Mutating a nanobody against an SMI1/KNR4 family protein

The target is an SMI1/KNR4 family protein from Pseudomonadota.

Target sequence: MTIQGLVNVLTPPGSPFESGHGKRWPKFEGEIAFPADYIEFINVYGSGRIADFVVIFNPFSNDEGTNFFEQFKQVLEDFRFLEASGGCYNYVVYPEAEGLIPVGVTDNGDYLFWVFDADINSDEWLTAMVSARSPEAEYFNCGLGRLLESVLSGEVKAKSLPDCFPGLIDFEPL

Starting nanobody, numbered straight along the chain and not by an antibody scheme: QVQLQESGGGLVQPGGSLRLSCAASGTIISSTFMGWYRQAPGKERELVASILSAGITRYAESVEGRFTISRDNVKNTLYLQMNSLKPEDTAMYYCRDKRKNSWGQGTQVTVSS

Folding the sequences together gives this model.
């Protein structure tokens, strides 16, 4: 299991809500498999709250606020509106090369992203976080599962997470 | 208009080193996503190394530990330092601005005893 390190620090729920296990996984934008660590995360955890602060979007969720495709669409529309209104950002969004793909959100409205690269397997995409209203992205040299493990264990301190994060390390199904 | 010009290729013995350069105009290398690609005879073009605008570097498994991608902001030039060269590294090497989808003309690297 590619997320075993995360499982060791964040106990999976006994009955995952909106689990992807046993479901037919869609391709991202028709052609790209979702990263394997993300697939494993959704299969094992389903929809829920990490440390009562972070939500990872789920393609199988029935709630617009947690559905991956709904949030993907909304976040990209919001960015393009801000850019068209004269915003100046040091990052771009999918489908641009190194464009950001939203994959999660914090209670403060800060987003977690994959960093898109068409020339590599999606299993190798890196991650980033962007604080709300910040023109700058913080990039991480790892995938989503490793990022979550690292911020929960305290190995990595992300600018978009409070100094007291994670507090209680738990997963609460939605 | 983005223009990319590679140089520094040549013939080298196994175990040798070469440094490729890619001079750029019409783009700022430190503000875009750059990559080095190679194409061996009879094979598809493959990514060798890339550097994100934020400076994070990535390497193909076959070259990791032997090749280093870097950039010089003053000269607006991308580099590929290639050490411990093997016959399998023989290819035409191209630089690319991945944001603008612009390619250089390529420089030949031949590793032969």
């Amino acid at each position: 299991m590619t997320i075993q390190g995360l499982v060791n620090v964040l106990t999976p729920p006994g009955s995952p809500f909106e689990s992807g296990h046993g479901k037919r996984w869609p391709k991202f934008e028709g052609e790209i498999a979702f990263p394997a660590d993300y697939i494993e995360f959704i299969n094992v955890y389903g929809s829920g709250r990490i440390a009562d602060f972070v939500v990872i979007f789920n393609p199988f969720s029935n709630d617009e606020g947690t559905n991956f495709f709904e949030q993907f669409k909304q976040v990209l529309e919001d960015f393009r509106f801000l850019e068209a209104s004269g915003g100046c950002y040091n990052y771009v969004v999918y489908p641009e090369a190194e464009g950001l793909i939203p994959v999660g959100v914090t209670d403060n409205g800060d987003y977690l992203f994959w960093v898109f690269d068409a020339d590599i397997n999606s299993d190798e995409w890196l991650t980033a976080m962007v604080s709300a209203r910040s023109p700058e992205a913080e990039y991480f040299n790892c995938g989503l599962g490793r990022l979550l493990e690292s911020v929960l264990s305290g190995e990595v301190k992300a600018k978009s997470l409070p100094d007291c994060f994670p507090g209680l390390i738990d997963f609460e199904p939605l | 208009q983005v223009q990319l010009q590679e140089s520094g290729g040549g013939l080298v013995q196994p175990g040798g080193s070469l440094r490729l350069s890619c001079a750029a105009s019409g783009t700022i290398i430190s503000s875009t996503f750059m990559g080095w690609y190679r194409q061996a005879p009879g094979k598809e073009r493959e990514l060798v190394a890339s550097i994100l605008s934020a400076g994070i570097t990535r390497y193909a498994e076959s070259v990791e530990g032997r090749f280093t991608i870097s950039r010089d902001n003053v000269k607006n030039t991308l580099y590929l330092q290639m050490n411990s060269l093997k016959p399998e590294d023989t290819a035409m090497y191209y630089c690319r601005d991945k944001r603008k989808n612009s390619w250089g003309q390529g420089t030949q690297v031949t590793v032969s005893s």

Every structure and binding verdict here is a prediction from a computer model, not a measurement.

The first design makes the mutation R58Q in the binder's CDR2. The arginine lies against target residues E124 and L126, forming a salt bridge with E124 and a hydrogen bond to its backbone. The predicted verdict on R58Q is beneficial. Glutamine gives up the salt bridge and the packing against E124, but keeps the backbone hydrogen bond and the L126 contact. A positive charge seems unnecessary here, though the contacts don't explain the gain. This design becomes the template, the one that further mutations are made on and compared with.

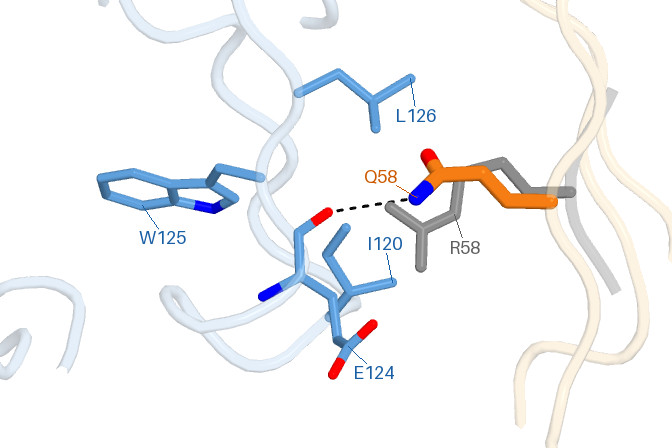
R58Q beside target I120, E124, W125 and L126, with the old side chain in gray, the new one in orange and target residues in blue. In every panel, a dashed line is a polar contact in that particular model; only those that persist from model to model count as bonds in the text.

R96K changes a CDR3 arginine that forms a salt bridge with the target's D119. In the modeled complex, the variant binds about as favorably as the template. Lysine makes the same salt bridge, as you might expect from another long, positively charged side chain. The template keeps R96.

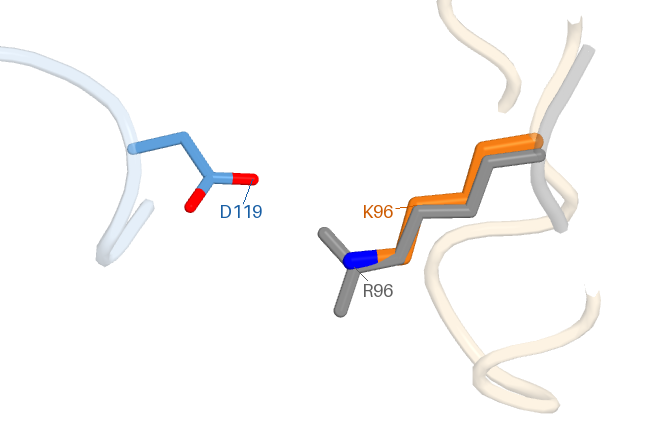
R96K next to target D119.

I56R puts an arginine in CDR2, where the isoleucine nestles against target L126, Y139, F140 and N141. With this mutation, the binder is predicted to end up binding far worse. The model can't settle on a placement for it, so there are no new contacts to read. My inference is that a long, charged side chain fits poorly on this largely hydrophobic patch. I56 stays.

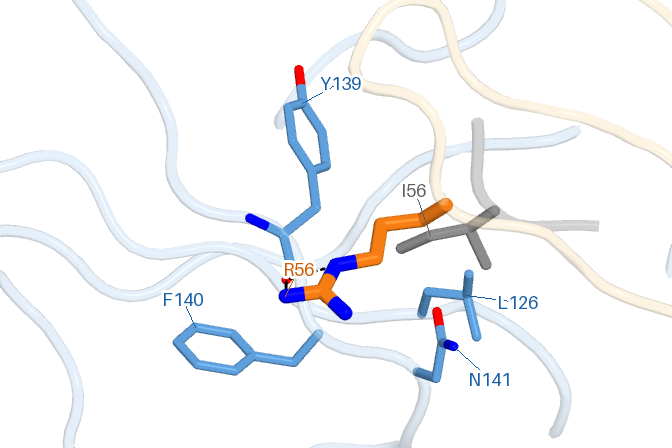
I56R with target L126, Y139, F140 and N141.

The next design combines F33M, S53T and I56T. In CDR1, F33 rests on target A97, E98 and D117. In CDR2, S53 hydrogen-bonds to target E98 through both backbone and side chain, and I56 covers the patch just described. This variant is expected to show much weaker binding than the template. M33 and T53 retain their predecessors' contacts, while T56 still reaches L126 and N141 but loses Y139 and F140. Losing those aromatic neighbors is a plausible cause, but three simultaneous mutations don't let us assign blame. None is kept.

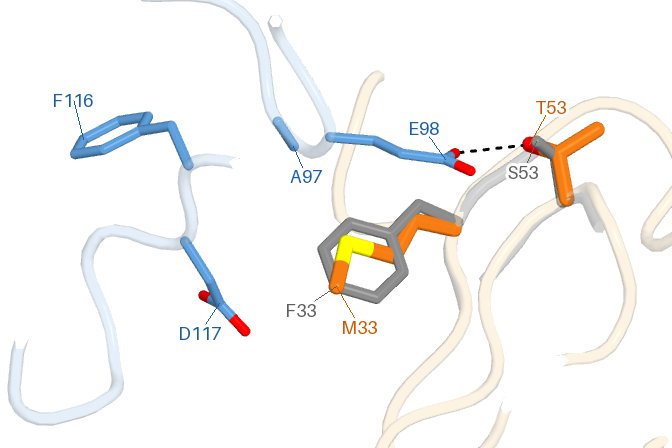
F33M and S53T near target A97, E98, F116 and D117.

L52I, S53L and R96Y also come together. The binder's L52, in CDR2, leans on target E98, S53 hydrogen-bonds to that same glutamate, and R96 pairs with target D119. The computed outcome is a greatly destabilized complex. No reliable binding arrangement emerges. Two of the mutations alter the surroundings of E98 and the other removes a charge, so there are several suspects, and the template is unchanged.

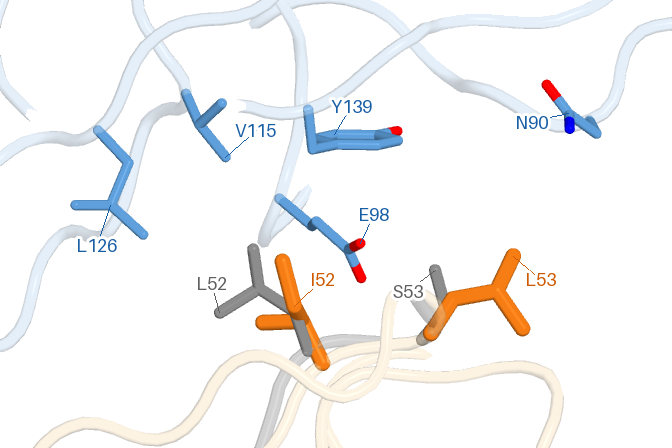
L52I and S53L, laid onto the earlier design's pose, with target N90, E98, V115, L126 and Y139.

S53L is then made alone, replacing the serine whose hydroxyl bonds to target E98. My read on the prediction is that this is probably a large loss in affinity. Again the model finds no convincing way to seat the binder. Leucine has no hydroxyl to offer the carboxylate and may be too bulky for the spot. This mutation could be enough to account for the previous result, although that doesn't clear the other two. S53 stays.

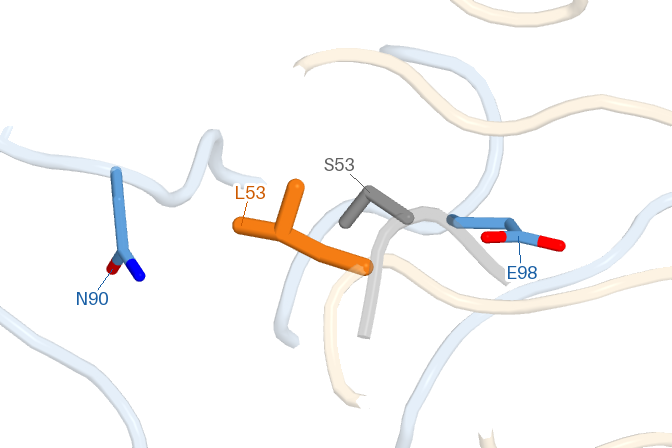
S53L beside target N90 and E98.

Another design carries L52F, A54G and R96S. In the template, L52 touches target E98, A54 in CDR2 sits against target Y139, and R96 bridges to target D119. The modeled verdict is strongly detrimental. F52 actually reaches further, adding target V115 and L126, but G54 loses Y139 and only grazes E98, and S96 makes no lasting contact. Glycine may also loosen the loop that holds S53. The individual effects can't be separated here, and all three mutations are dropped.

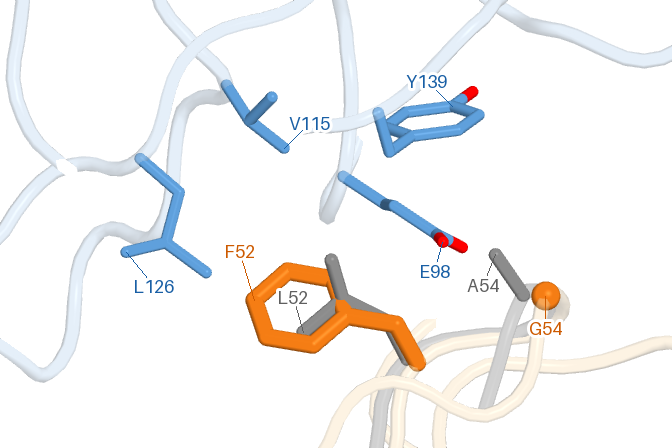
L52F and A54G with target E98, V115, L126 and Y139.

L52Y replaces just the leucine, whose only target partner is E98. In the modeled complex, this variant binds more favorably than the template. The tyrosine spans target E98, V115 and L126. Elsewhere, binder R99 gains packing against E98, and binder K98 loses its salt bridge to target D119. The ring probably helps by covering hydrophobic surface that leucine can't reach. Since phenylalanine touches the same residues, the previous loss more likely involves its companion mutations. L52Y joins the template.

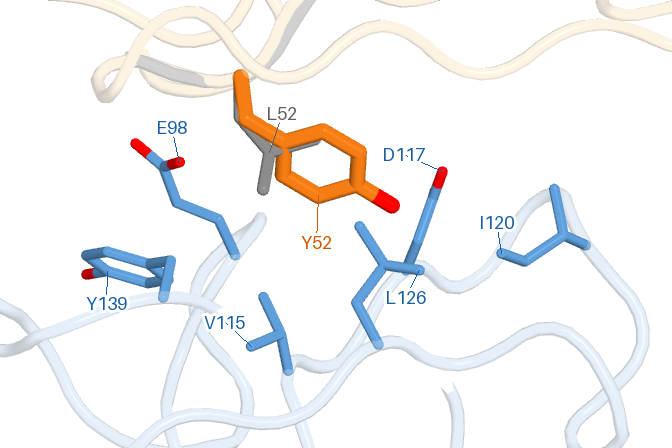
L52Y among target E98, V115, D117, I120, L126 and Y139.

Next come S31E in CDR1 with T57P and Q58Y in CDR2. S31 has no consistent target partner, T57 only brushes target N141, and Q58 bonds to the backbone of target E124 while touching L126. With these three, the binder ends up with better predicted binding. Neither E31 nor P57 holds a contact, while Y58 trades the glutamine's interactions for packing against target I120 and E124. The salt bridge from binder K98 to target D119 also returns. It is tempting to credit the tyrosine, but proline could be stiffening the loop, and no design isolates any of the three. All go into the template.

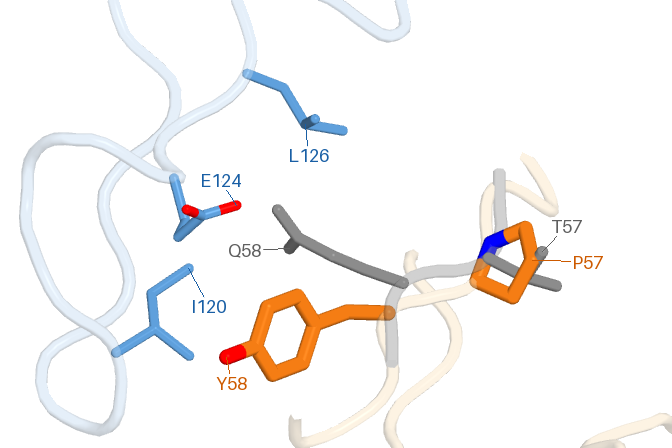
Q58Y and T57P near target I120, E124 and L126.

R96L swaps the arginine paired with target D119 for an uncharged, hydrophobic residue. The variant is expected to show binding on par with the template. Leucine makes no persistent contact with the target, so this salt bridge looks dispensable, perhaps because the binder's K98 and framework residue Y37 also engage D119. The template stays as it is.

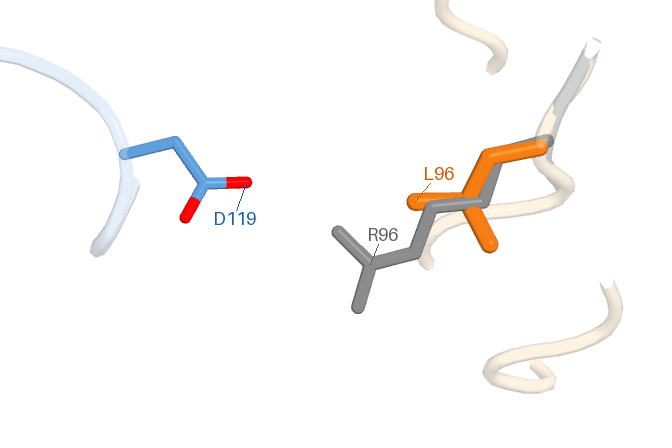
R96L next to target D119.

S53G removes the serine side chain, which joins its own backbone in hydrogen-bonding to target E98. The predicted outcome is a much less stable complex. Glycine keeps only the backbone bond, and binder R99 no longer packs against target V92 and E98. The hydroxyl seems to matter, possibly by helping to organize the residues around E98, and glycine's flexibility may add to the cost. Both a larger and a smaller residue lacking that group fare badly, and S53 is retained.

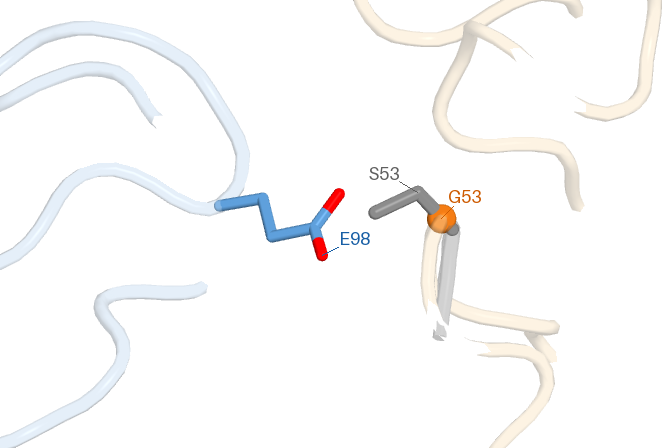
S53G beside target E98.

F33M now appears by itself, replacing the ring that lies over target A97, E98 and D117. My read from the model is that there is probably no real difference in affinity. Methionine covers the same residues, suggesting that a sizable nonpolar side chain will do, aromatic or not. That points to S53T, I56T or the combination as the trouble in the earlier triple mutant, though the template has changed since. F33 remains.

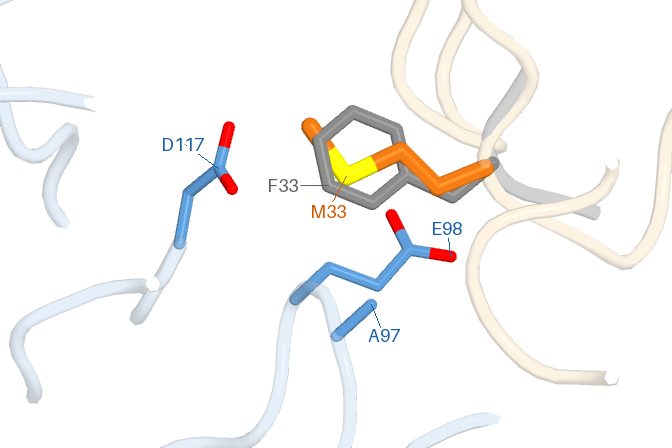
F33M with target A97, E98 and D117.

F33N puts a smaller, polar residue in place of that same ring on target A97, E98 and D117. The computed verdict is detrimental. Asparagine still touches E98 and gains a hydrogen bond to D117, but loses the packing against A97 and D117. Elsewhere, binder L47 picks up target I120, and binder K98 loses its bridge to target D119. Set beside methionine, this suggests that a new hydrogen bond doesn't make up for lost nonpolar coverage. The mutation is discarded.

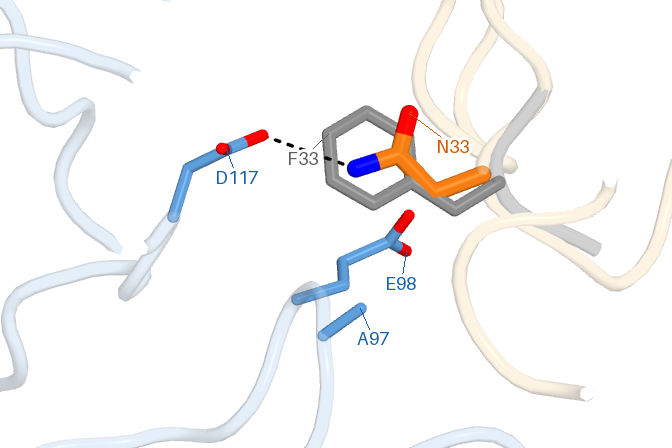
F33N with target A97, E98 and D117.

S50T adds a methyl group to a CDR2 serine that only just reaches target D117. In the modeled complex, the variant binds less favorably than the template. Threonine's own contact is equally marginal, but other interactions shift. Binder Y52 gains a hydrogen bond to D117, binder K98 loses its bridge to target D119, and binder R99 loses its packing against target V92 and E98. I suspect the branched side chain crowds its neighbors and nudges the interface out of position. S50 stays.

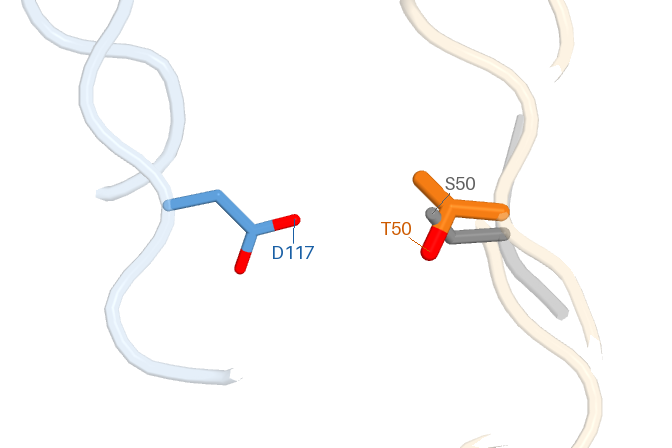
S50T near target D117.

R99F replaces a CDR3 arginine that lies along target V92 and E98 and forms a salt bridge with the latter. Here the binder ends up binding worse in the prediction. Phenylalanine keeps V92 but loses E98 altogether. Arginine probably suits this spot because its hydrocarbon stem can pack while its charged tip pairs with the glutamate, and a phenyl ring can only pack. R99 is kept.

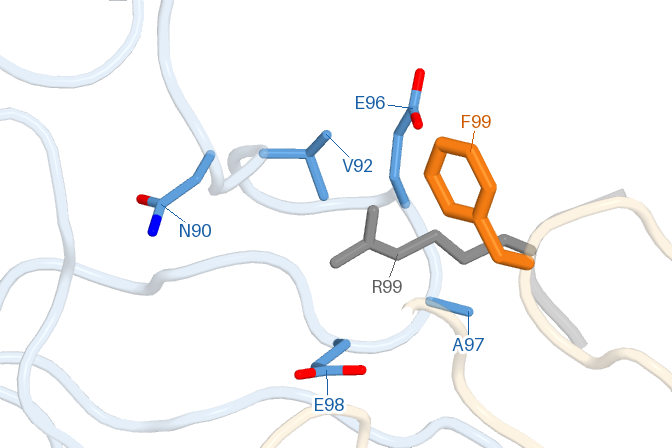
R99F among target N90, V92, E96, A97 and E98.

K100R changes the neighboring CDR3 lysine, which has no regular contact with the target. Expected binding is on par with the template. The arginine finds no partner either, and the charge is the same, so the interface has little to respond to. The mutation isn't carried forward.

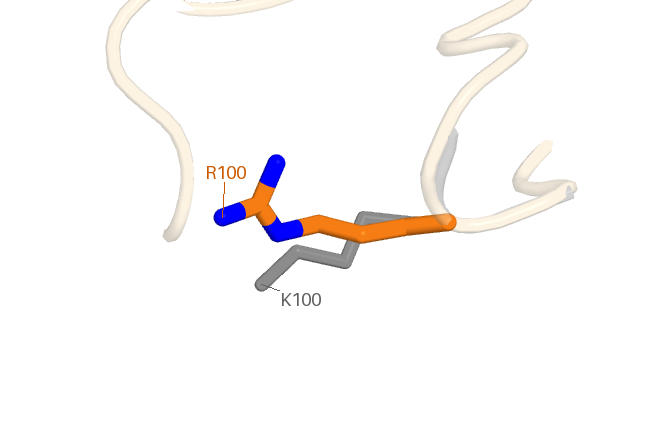
K100R, with no target residue close enough to be drawn.

R96H puts a shorter, mostly neutral histidine in place of the arginine that bridges to target D119. The computed outcome leaves the stability of the complex essentially unchanged. Histidine has no sustained target contact, which agrees with the leucine result: this salt bridge appears to contribute little. R96 remains in the template.

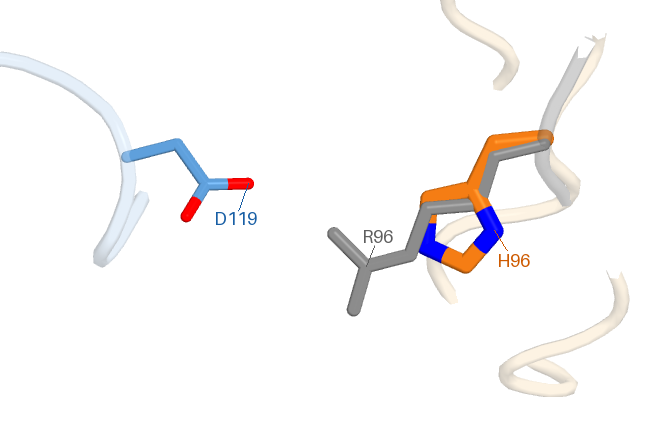
R96H next to target D119.

The best design overall carries S31E, L52Y, T57P and R58Y, the last reached by way of glutamine. It is predicted to bind far better than the starting nanobody, and its interface is modeled with confidence.

Final sequence: QVQLQESGGGLVQPGGSLRLSCAASGTIISETFMGWYRQAPGKERELVASIYSAGIPYYAESVEGRFTISRDNVKNTLYLQMNSLKPEDTAMYYCRDKRKNSWGQGTQVTVSS

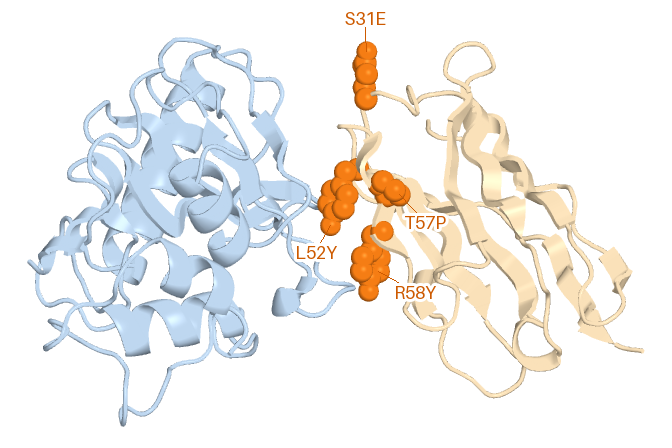
The whole final complex, with the target in pale blue, the binder in pale orange and the side chains that differ from the start as orange spheres.

For this target, the predictions favor a binder that surrounds the target's E98. That means a small hydrogen-bonding serine at binder position 53, an arginine at 99 for charge pairing and packing, and a large nonpolar residue such as phenylalanine or methionine at 33. They also favor covering the nearby hydrophobic surface with CDR2: tyrosine at 52 over target V115 and L126, and isoleucine at 56 against target L126 and Y139. Alanine at 54 against target Y139 and tyrosine at 58 against target I120 fit that picture, although their support comes only from combined mutations.

The target's acidic D117 and D119 are met by binder K98, with Y37 also bonding to D119, but neither binder position is varied here. Binder position 96 tolerates lysine, leucine or histidine, and 100 accepts arginine, all without predicted gain, so don't assume that every salt bridge you see is needed. What the predictions argue against is leucine or glycine at 53, arginine at 56, a small polar residue like asparagine at 33, extra branching at 50, and trading the charge at 99 for a plain aromatic ring.